Client: The target is a YhcH/YjgK/YiaL family protein from Eubacteriales: MLTTSLNLAPKYDYLAEKFQKAYAFLRRDDLAQLETGSHPIDGEDVVANVQRYTTMPKEQARFESHDRFFDIQFMVEGEELFGYVPRDLVSSEPYDAQNDMTFHAEPENPLAASYILLKKGDLAIVPPEDAHKPRCAAGEPKPVVKIVVKVRV

My starting nanobody is: QVQLQESGGGLVQAGGSLRLSCAASGTDFDYSSFGWYRQAPGKERELVAGITYRYGTKYADSVKGRFTISRDNAKNTVYLQMNSLKPEDTAVYYCAVRVPGRGKSIGPKDYWGQGTQVTVSS

Co-folded model of the target and the binder:
């Protein structure tokens, strides 16, 4: 479920090997048993982060983006609403180089953001040019198991 | 007011285990990232383990496989499980938090705990 412009699509062609390593990891039968935290796939260039959290009301969640990595956000168990907006449509807070993180304000027009239900087995691929808002409850707050594979640009 | 309260330090024999706790208050815990640092006498403070609000973890090479950082968002607490302790692990251990900013001109800020002594006897 990658969303990008045609002009940016070729930017990702040289990443095909790294994405194949990420997809091979995500085909494992034991994903739900992996410990929470980081699992290196290819040094620091491809790293899986196993996350366990309870979703929250979408009004409490924040838009974020990453400069140095793609996110492959894969639902192992549970579900969440996953927000998306092009980052150039929202105000940016100062970049945190230590964590490779930028938080963003909500868009002034709420219809500028799209929300997609991610269920078990679904994924989203998020490039640096897109802001995303994970953790949003699809109803009542519920537990999820999610793996985010970070792929270095 | 951001406050960090470390606990769980003490004296332990080599090969033993300790669990450090860092209780945080006055933070946006769900969106904050944490680290454990240590400083031995006459040495620079070094990162031991870090955990992001997205559960990304990293470890100093000297502690990989022995130490585990974790977080409990419901209790606003970060832990450092230290196993197979060595005399060279003796140091003051500090909890640090990186709290995200709000708004265009407010960047993330770091806050530090007071530290807890860990002493590993041979």
């Amino acid at each position: 479920m990658l969303t990008t412009s045609l002009n940016l699509a070729p930017k990702y062609d040289y990443l095909a090997e790294k994405f194949q390593k990420a997809y091979a990891f995500l085909r494992r039968d034991d994903l739900a048993q992996l410990e929470t935290g980081s699992h290196p796939i290819d040094g620091e260039d491809v790293v899986a982060n196993v996350q366990r959290y309870t979703t929250m009301p979408k009004e409490q969640a924040r838009f974020e983006s990453h400069d140095r990595f793609f996110d492959i956000q894969f639902m192992v168990e549970g579900e969440e609403l996953f927000g998306y907006v092009p980052r150039d449509l929202v105000s940016s807070e100062p970049y945190d180089a230590q964590n490779d993180m930028t938080f963003h304000a909500e868009p002034e027009n709420p219809l500028a953001a799209s929300y997609i239900l991610l269920k078990k087995g679904d994924l989203a691929i998020v490039p640096p040019e897109d802001a995303h808002k994970p953790r949003c409850a699809a109803g009542e707050p519920k537990p999820v198991v999610k793996i985010v594979v970070k792929v270095r640009v | 007011q951001v406050q960090l309260q470390e606990s769980g330090g003490g004296l332990v024999q080599a090969g033993g285990s300790l669990r450090l706790s860092c209780a945080a208050s006055g933070t946006d815990f769900d969106y904050s990232s944490f680290g454990w640092y240590r400083q031995a006498p006459g040495k620079e403070r070094e990162l031991v383990a870090g955990i992001t609000y997205r559960y990304g973890t990293k470890y100093a090479d000297s502690v990989k496989g022995r130490f585990t950082i974790s977080r409990d968002n419901a209790k606003n607490t970060v832990y450092l499980q230290m196993n197979s302790l060595k005399p060279e692990d003796t140091a003051v251990y500090y909890c640090a938090v990186r709290v995200p900013g709000r708004g265009k001109s407010i960047g993330p800020k770091d806050y530090w705990g007071q530290g807890t002594q860990v002493t590993v006897s041979s």

How does it sit?

Consultant: All structures and outcomes here are computed, not measured, and numbering runs sequentially along each chain. In CDR1, Y31 rests on target M56, R62 and F103. CDR2 lies along the target strands around S38 and Q51, with its Y53 against target M101 and F103. In CDR3, R98 forms a salt bridge with target D96.

Client: True or false: Y31Q/R98Q changes binding very little.

Consultant: False; predicted binding deteriorates sharply, and no reliable pose emerges. Glutamine offers neither Y31's aromatic surface nor R98's charge, so either loss could be responsible.

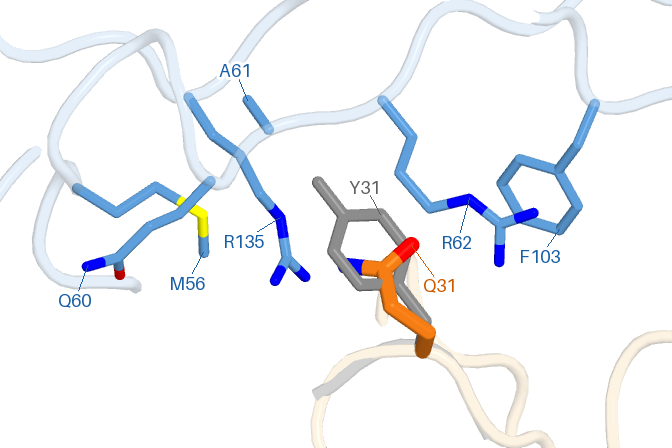
Y31Q laid onto the earlier pose near target M56, R62 and F103, with the old side chain gray, the new one orange and target residues blue. Throughout, dashed lines are the polar contacts of just the one model drawn; a bond that most other predictions lack is treated as absent in the text.

Client: Would R54D/D110V outperform the best design so far?

Consultant: Yes, by a wide predicted margin, so both mutations carry forward. In CDR2, R54 pairs with target E64 but sits near positive R135 and K146. Aspartate gives up that pairing, keeps the backbone hydrogen bond to target Q51 and probably relieves the repulsion. Position 110 in CDR3 makes no lasting contact either way, though an indirect contribution is possible.

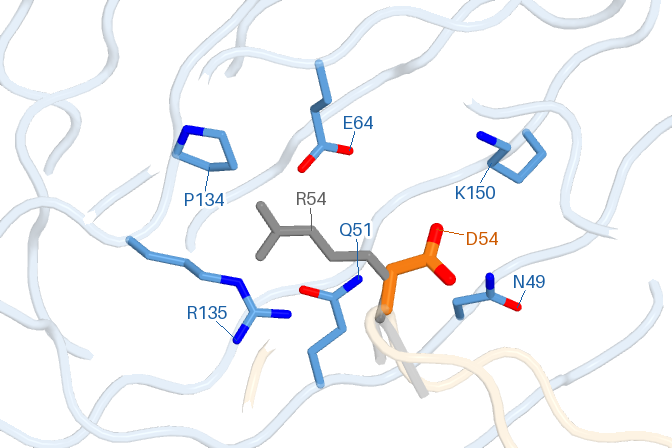
R54D among target Q51, E64, R135 and K150.

Client: How does S105G rank against that design?

Consultant: Level with it in the predictions, so serine stays. Either residue only grazes target P94, suggesting this CDR3 side chain contributes little.

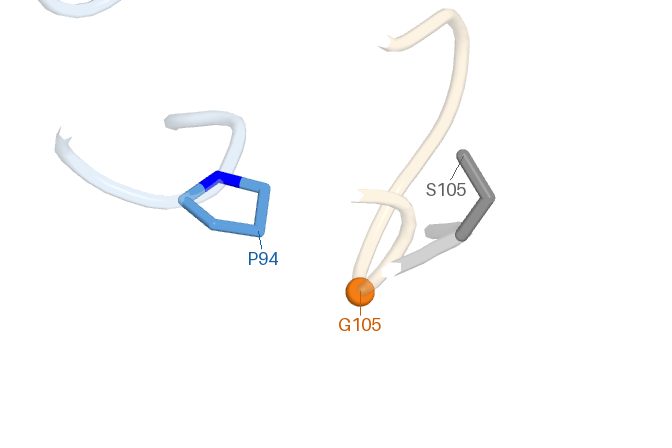
S105G beside target P94.

Client: Before I order G103N, does it hurt binding?

Consultant: No, it's predicted to be essentially neutral, and glycine stays. G103 in CDR3 brushes target E93 and P94, while asparagine brushes only P94 and adds no bond.

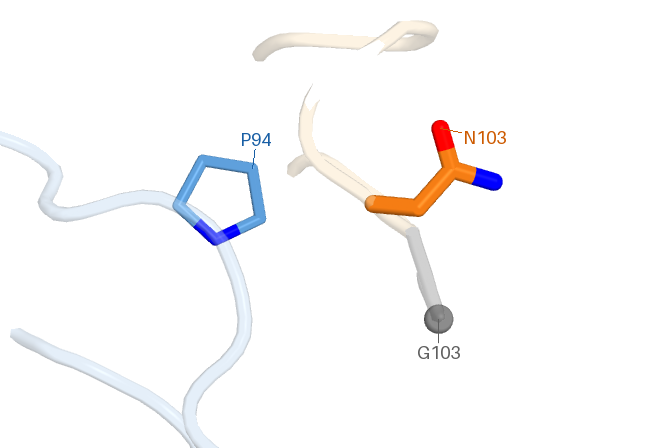
G103N near target P94, with the old binder laid onto the new pose.

Client: Is the effect of G56A/R98Y/S105G on affinity positive, negative or null?

Consultant: Negative, as modelled. Alanine at CDR2 position 56 stays as loosely engaged as glycine, and S105G is neutral alone. Suspicion falls on tyrosine, which loses R98's salt bridge to target D96 and hydrogen bond to target Q98.

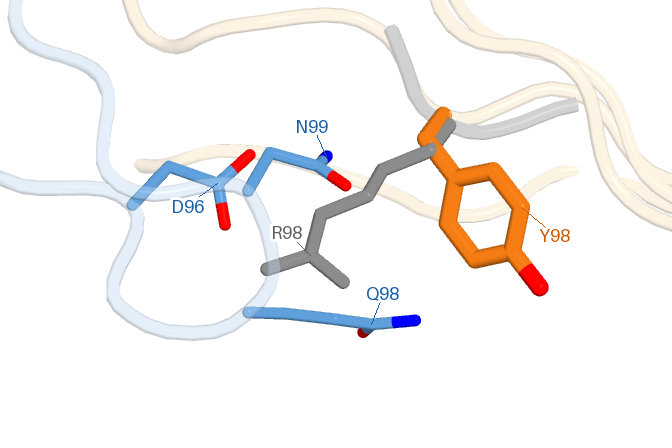
R98Y near target D96, Q98 and N99.

Client: Is binding gained or reduced with G56D/P100R?

Consultant: Reduced, the predictions say. D56 adds a hydrogen bond to target S38. In CDR3, R100 trades proline's packing on target F103 for a hydrogen bond to the target P94 backbone. Binder contacts from S33 to target N99 and from P108 to target D96 also go, perhaps outweighing the gains.

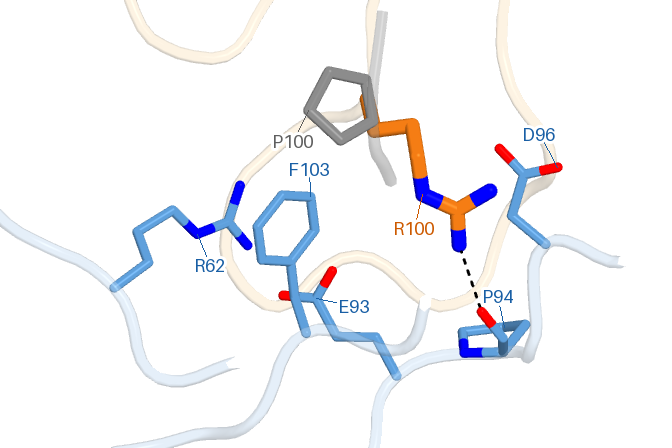
P100R among target R62, E93, P94 and F103.

Client: True or false: R98A/G101N makes little difference.

Consultant: False; computed binding falls steeply. Alanine is too short to reach target D96 or Q98, and asparagine at CDR3 position 101 merely skims target P94. The missing salt bridge is a likely cause, though losing a flexible glycine may also matter.

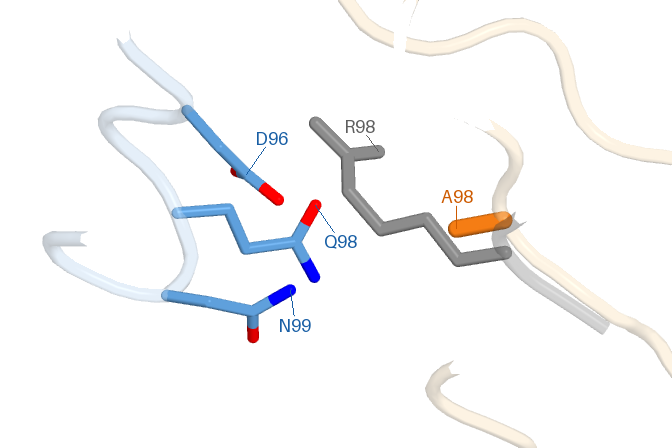
R98A near target D96, Q98 and N99.

Client: Would R98N/R102N beat the best design so far?

Consultant: No, it's expected to underperform badly. N98 is polar but short and uncharged, and hardly reaches the target's D96 loop. CDR3 position 102 only grazes target E93 before and after, which points more toward position 98.

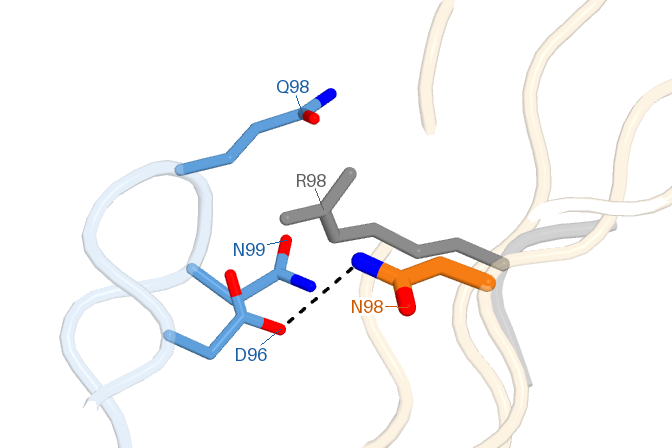
R98N near target D96, Q98 and N99.

Client: Where does D30Q/G56K/G103Q rank?

Consultant: Far below in the predictions, without a trustworthy pose. The variant replaces CDR1's D30, which lies against target M56, and puts long side chains on two glycines at the interface. Crowding is plausible, but no single mutation can be blamed.

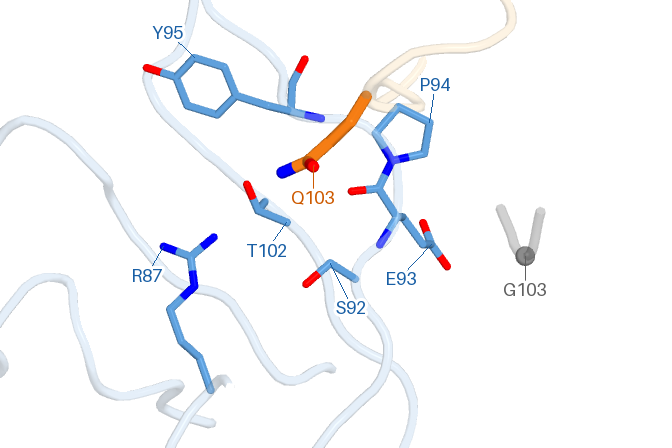
G103Q laid onto the earlier pose near target E93, P94 and Y95.

Client: Does R98T/G107N hurt binding?

Consultant: Yes, modelled binding suffers. Threonine keeps only a faint touch on target D96, without arginine's salt bridge or hydrogen bond. CDR3 position 107 remains marginal beside target P94, offering no apparent compensation.

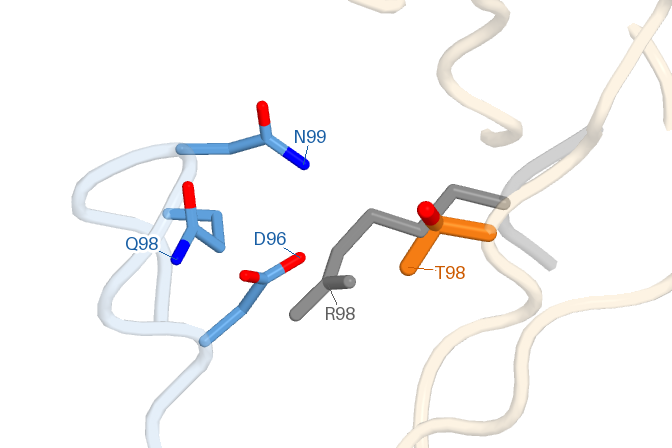
R98T near target D96, Q98 and N99.

Client: What is the effect of T52N/G56D/P100R on affinity?

Consultant: Positive, as predicted, and all three carry forward. In CDR2, T52 scarcely reaches target N99, whereas asparagine packs against it and hydrogen-bonds to it. D56 bonds to target S38. R100 leaves target F103 and pairs with E93, despite nearby positive R62, while binder D30 gains a salt bridge to target R135. Since G56D/P100R alone loses ground, T52N makes the difference in this combination.

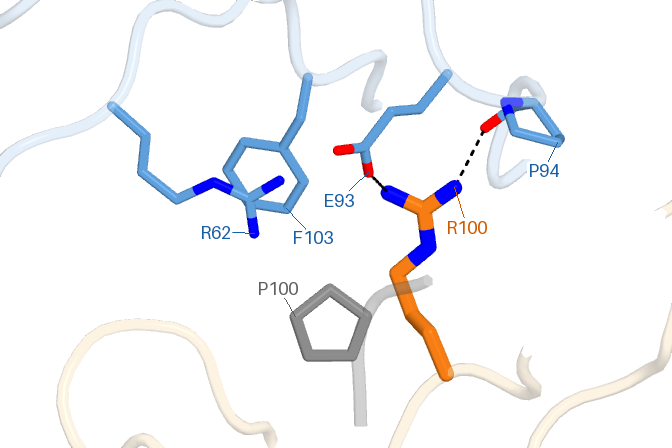
P100R with target R62, E93, P94 and F103.

Client: Is binding gained or reduced with Y55W/R100P?

Consultant: Greatly reduced, by prediction. In CDR2, tryptophan still packs on target T36, Q51 and Y53, but lacks tyrosine's hydrogen bond to the target R52 backbone. Proline regains target F103 while losing the E93 salt bridge, and binder N52's bond to target N99 disappears. The loss of these polar links may explain the drop.

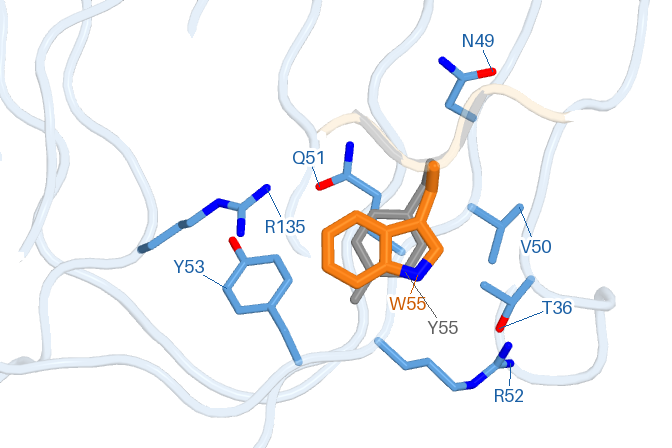
Y55W among target T36, Q51, R52 and Y53.

Client: True or false: D56G changes binding very little.

Consultant: False; predicted binding weakens. Glycine cannot make the side-chain hydrogen bond to target S38, and binder D54's backbone bond to target N49 goes too. This single mutation shows that D56 helps here, probably by securing CDR2 against the strands.

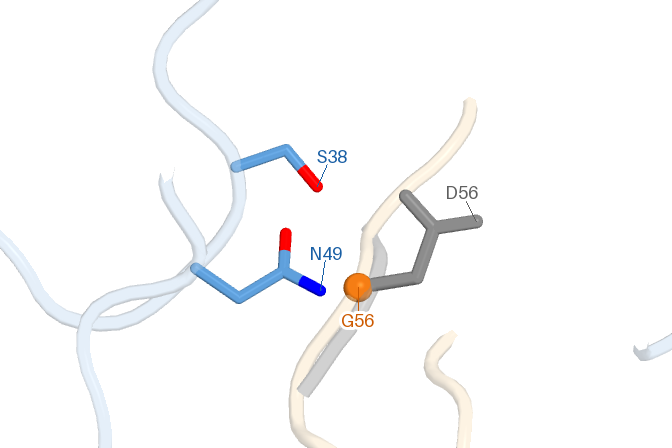
D56G beside target S38 and N49.

Client: Would Y53T/Y55G outperform the best design so far?

Consultant: No, it's computed to fall far short. T53 keeps the backbone bond to target R135 but loses the ring's packing on N99, M101 and F103. G55 gives up both the packing around target Q51 and the bond to R52. Small residues apparently cannot cover these surfaces.

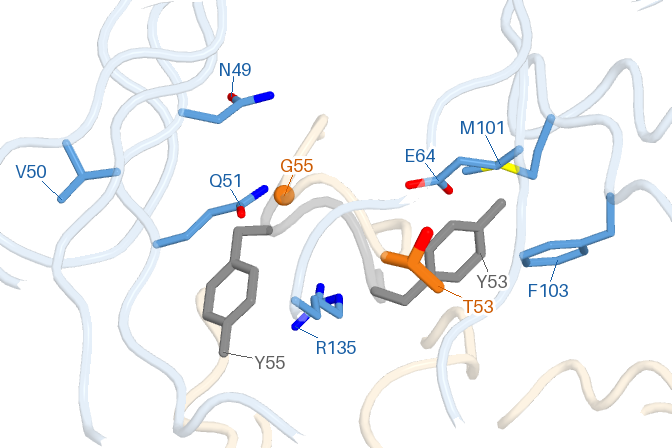
Y55G and Y53T near target Q51, M101, F103 and R135.

Client: How should D30S/Y31T be ranked?

Consultant: Far below, with no dependable predicted pose. Serine lacks D30's charge for target R135, and threonine lacks the ring spanning target M56, R62 and F103. Both variants replacing Y31 lose a reliable pose, though neither isolates it.

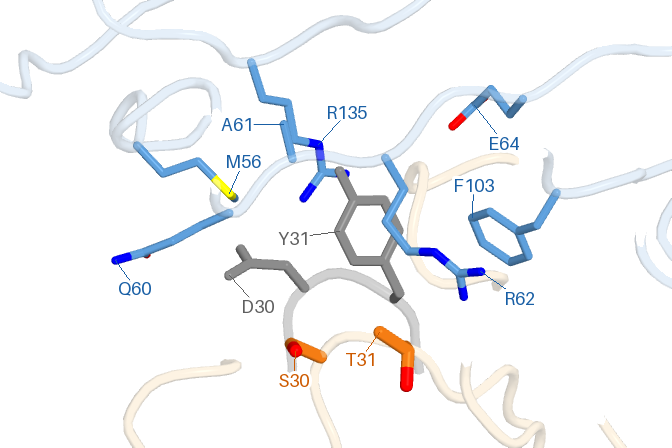
Y31T and D30S near target M56, R62, F103 and R135.

Client: Does V99S hurt binding?

Consultant: No, it's predicted to help, and it carries forward. Neither residue makes lasting target contact, so the effect looks indirect. Serine may let CDR3 settle differently, since binder R102 and G103 gain hydrogen bonds to the target Q60 backbone and E93, respectively.

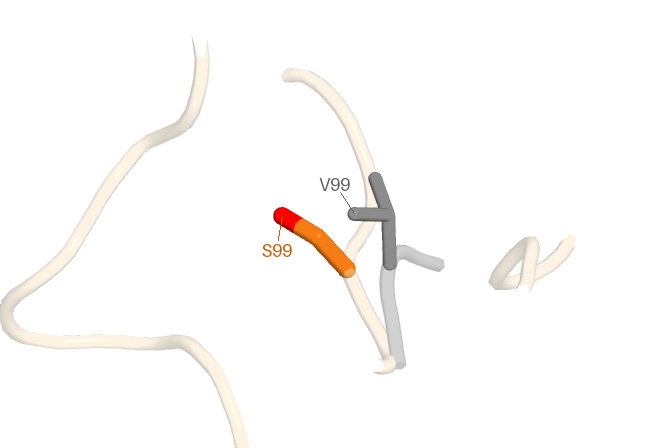
V99S, with no target residue close enough to be drawn.

Client: Is D56S/R102G positive, negative or null?

Consultant: Strongly negative in the model. Serine has a hydroxyl but fails to keep the bond to target S38. Glycine removes R102's bond to target Q60 and its packing on R62. Both losses may count, and removing the like charge beside R62 evidently doesn't make up for them.

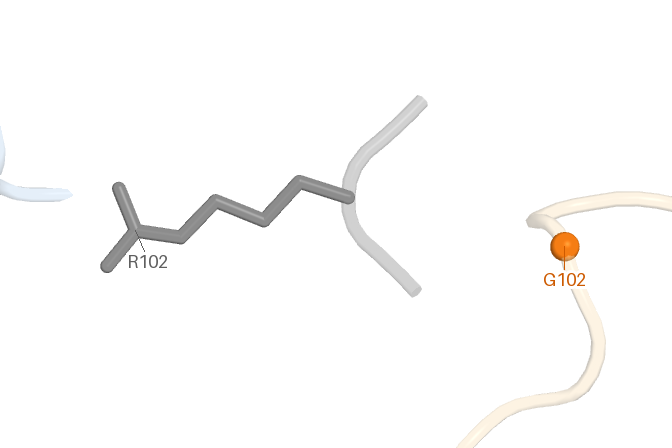
R102G, with the old binder laid onto the new pose and no target residue close enough to be drawn.

Client: Is binding gained or reduced with R98Y?

Consultant: Reduced, as predicted. Tyrosine holds no lasting contact where arginine engages target D96 and Q98. With nothing else mutated, this suggests that the site needs a long, positive side chain and that bulk is no substitute.

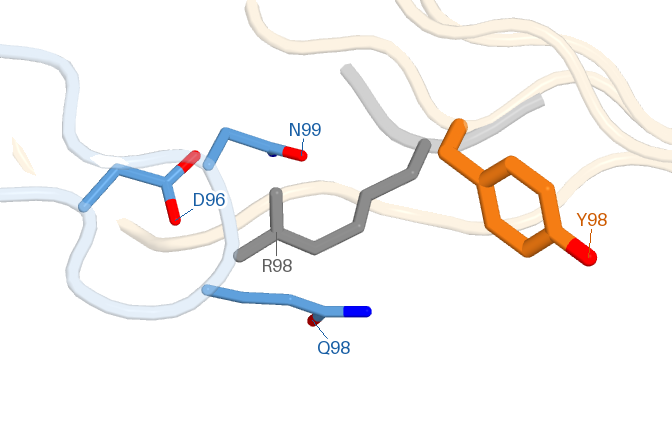
R98Y beside target D96, Q98 and N99.

Client: Which design is best overall?

Consultant: The one carrying T52N/R54D/G56D/V99S/P100R/D110V, with a confidently modelled interface and far better predicted binding than the start: QVQLQESGGGLVQAGGSLRLSCAASGTDFDYSSFGWYRQAPGKERELVAGINYDYDTKYADSVKGRFTISRDNAKNTVYLQMNSLKPEDTAVYYCAVRSRGRGKSIGPKVYWGQGTQVTVSS

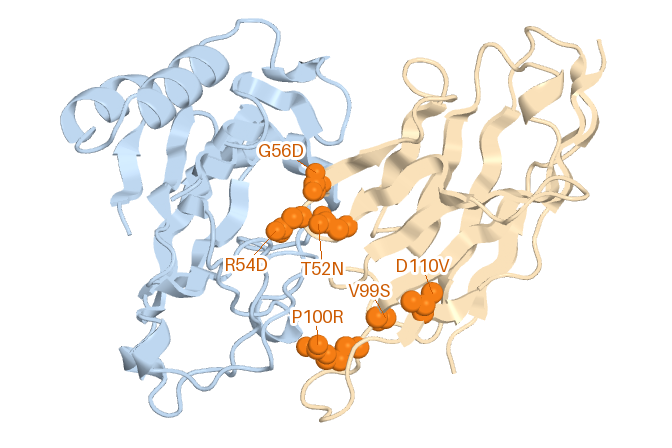
The whole final complex, target pale blue and binder pale orange, with side chains that differ from the start as orange spheres.

Client: What does this target want from a binder?

Consultant: The predictions favor tyrosines at binder positions 31 and 53, covering the target patch around M56, M101 and F103, and at 55, against target Q51 and R52, although these are tested only in combinations. They favor short polar residues in CDR2: N52 for target N99, D56 for target S38, and D54, which ends up paired with target K150. Binder R98 should face target D96, and D30 should face R135.

Serine at 99 seems to help indirectly, perhaps by positioning R102. The case for R100 is less certain, as it is not among the final design's main contacts. Positions 103 and 105 tolerate the small changes tried. The predictions argue against shrinking the tyrosines, neutralizing R98, shortening D56 or, more tentatively, placing a positive charge at 54.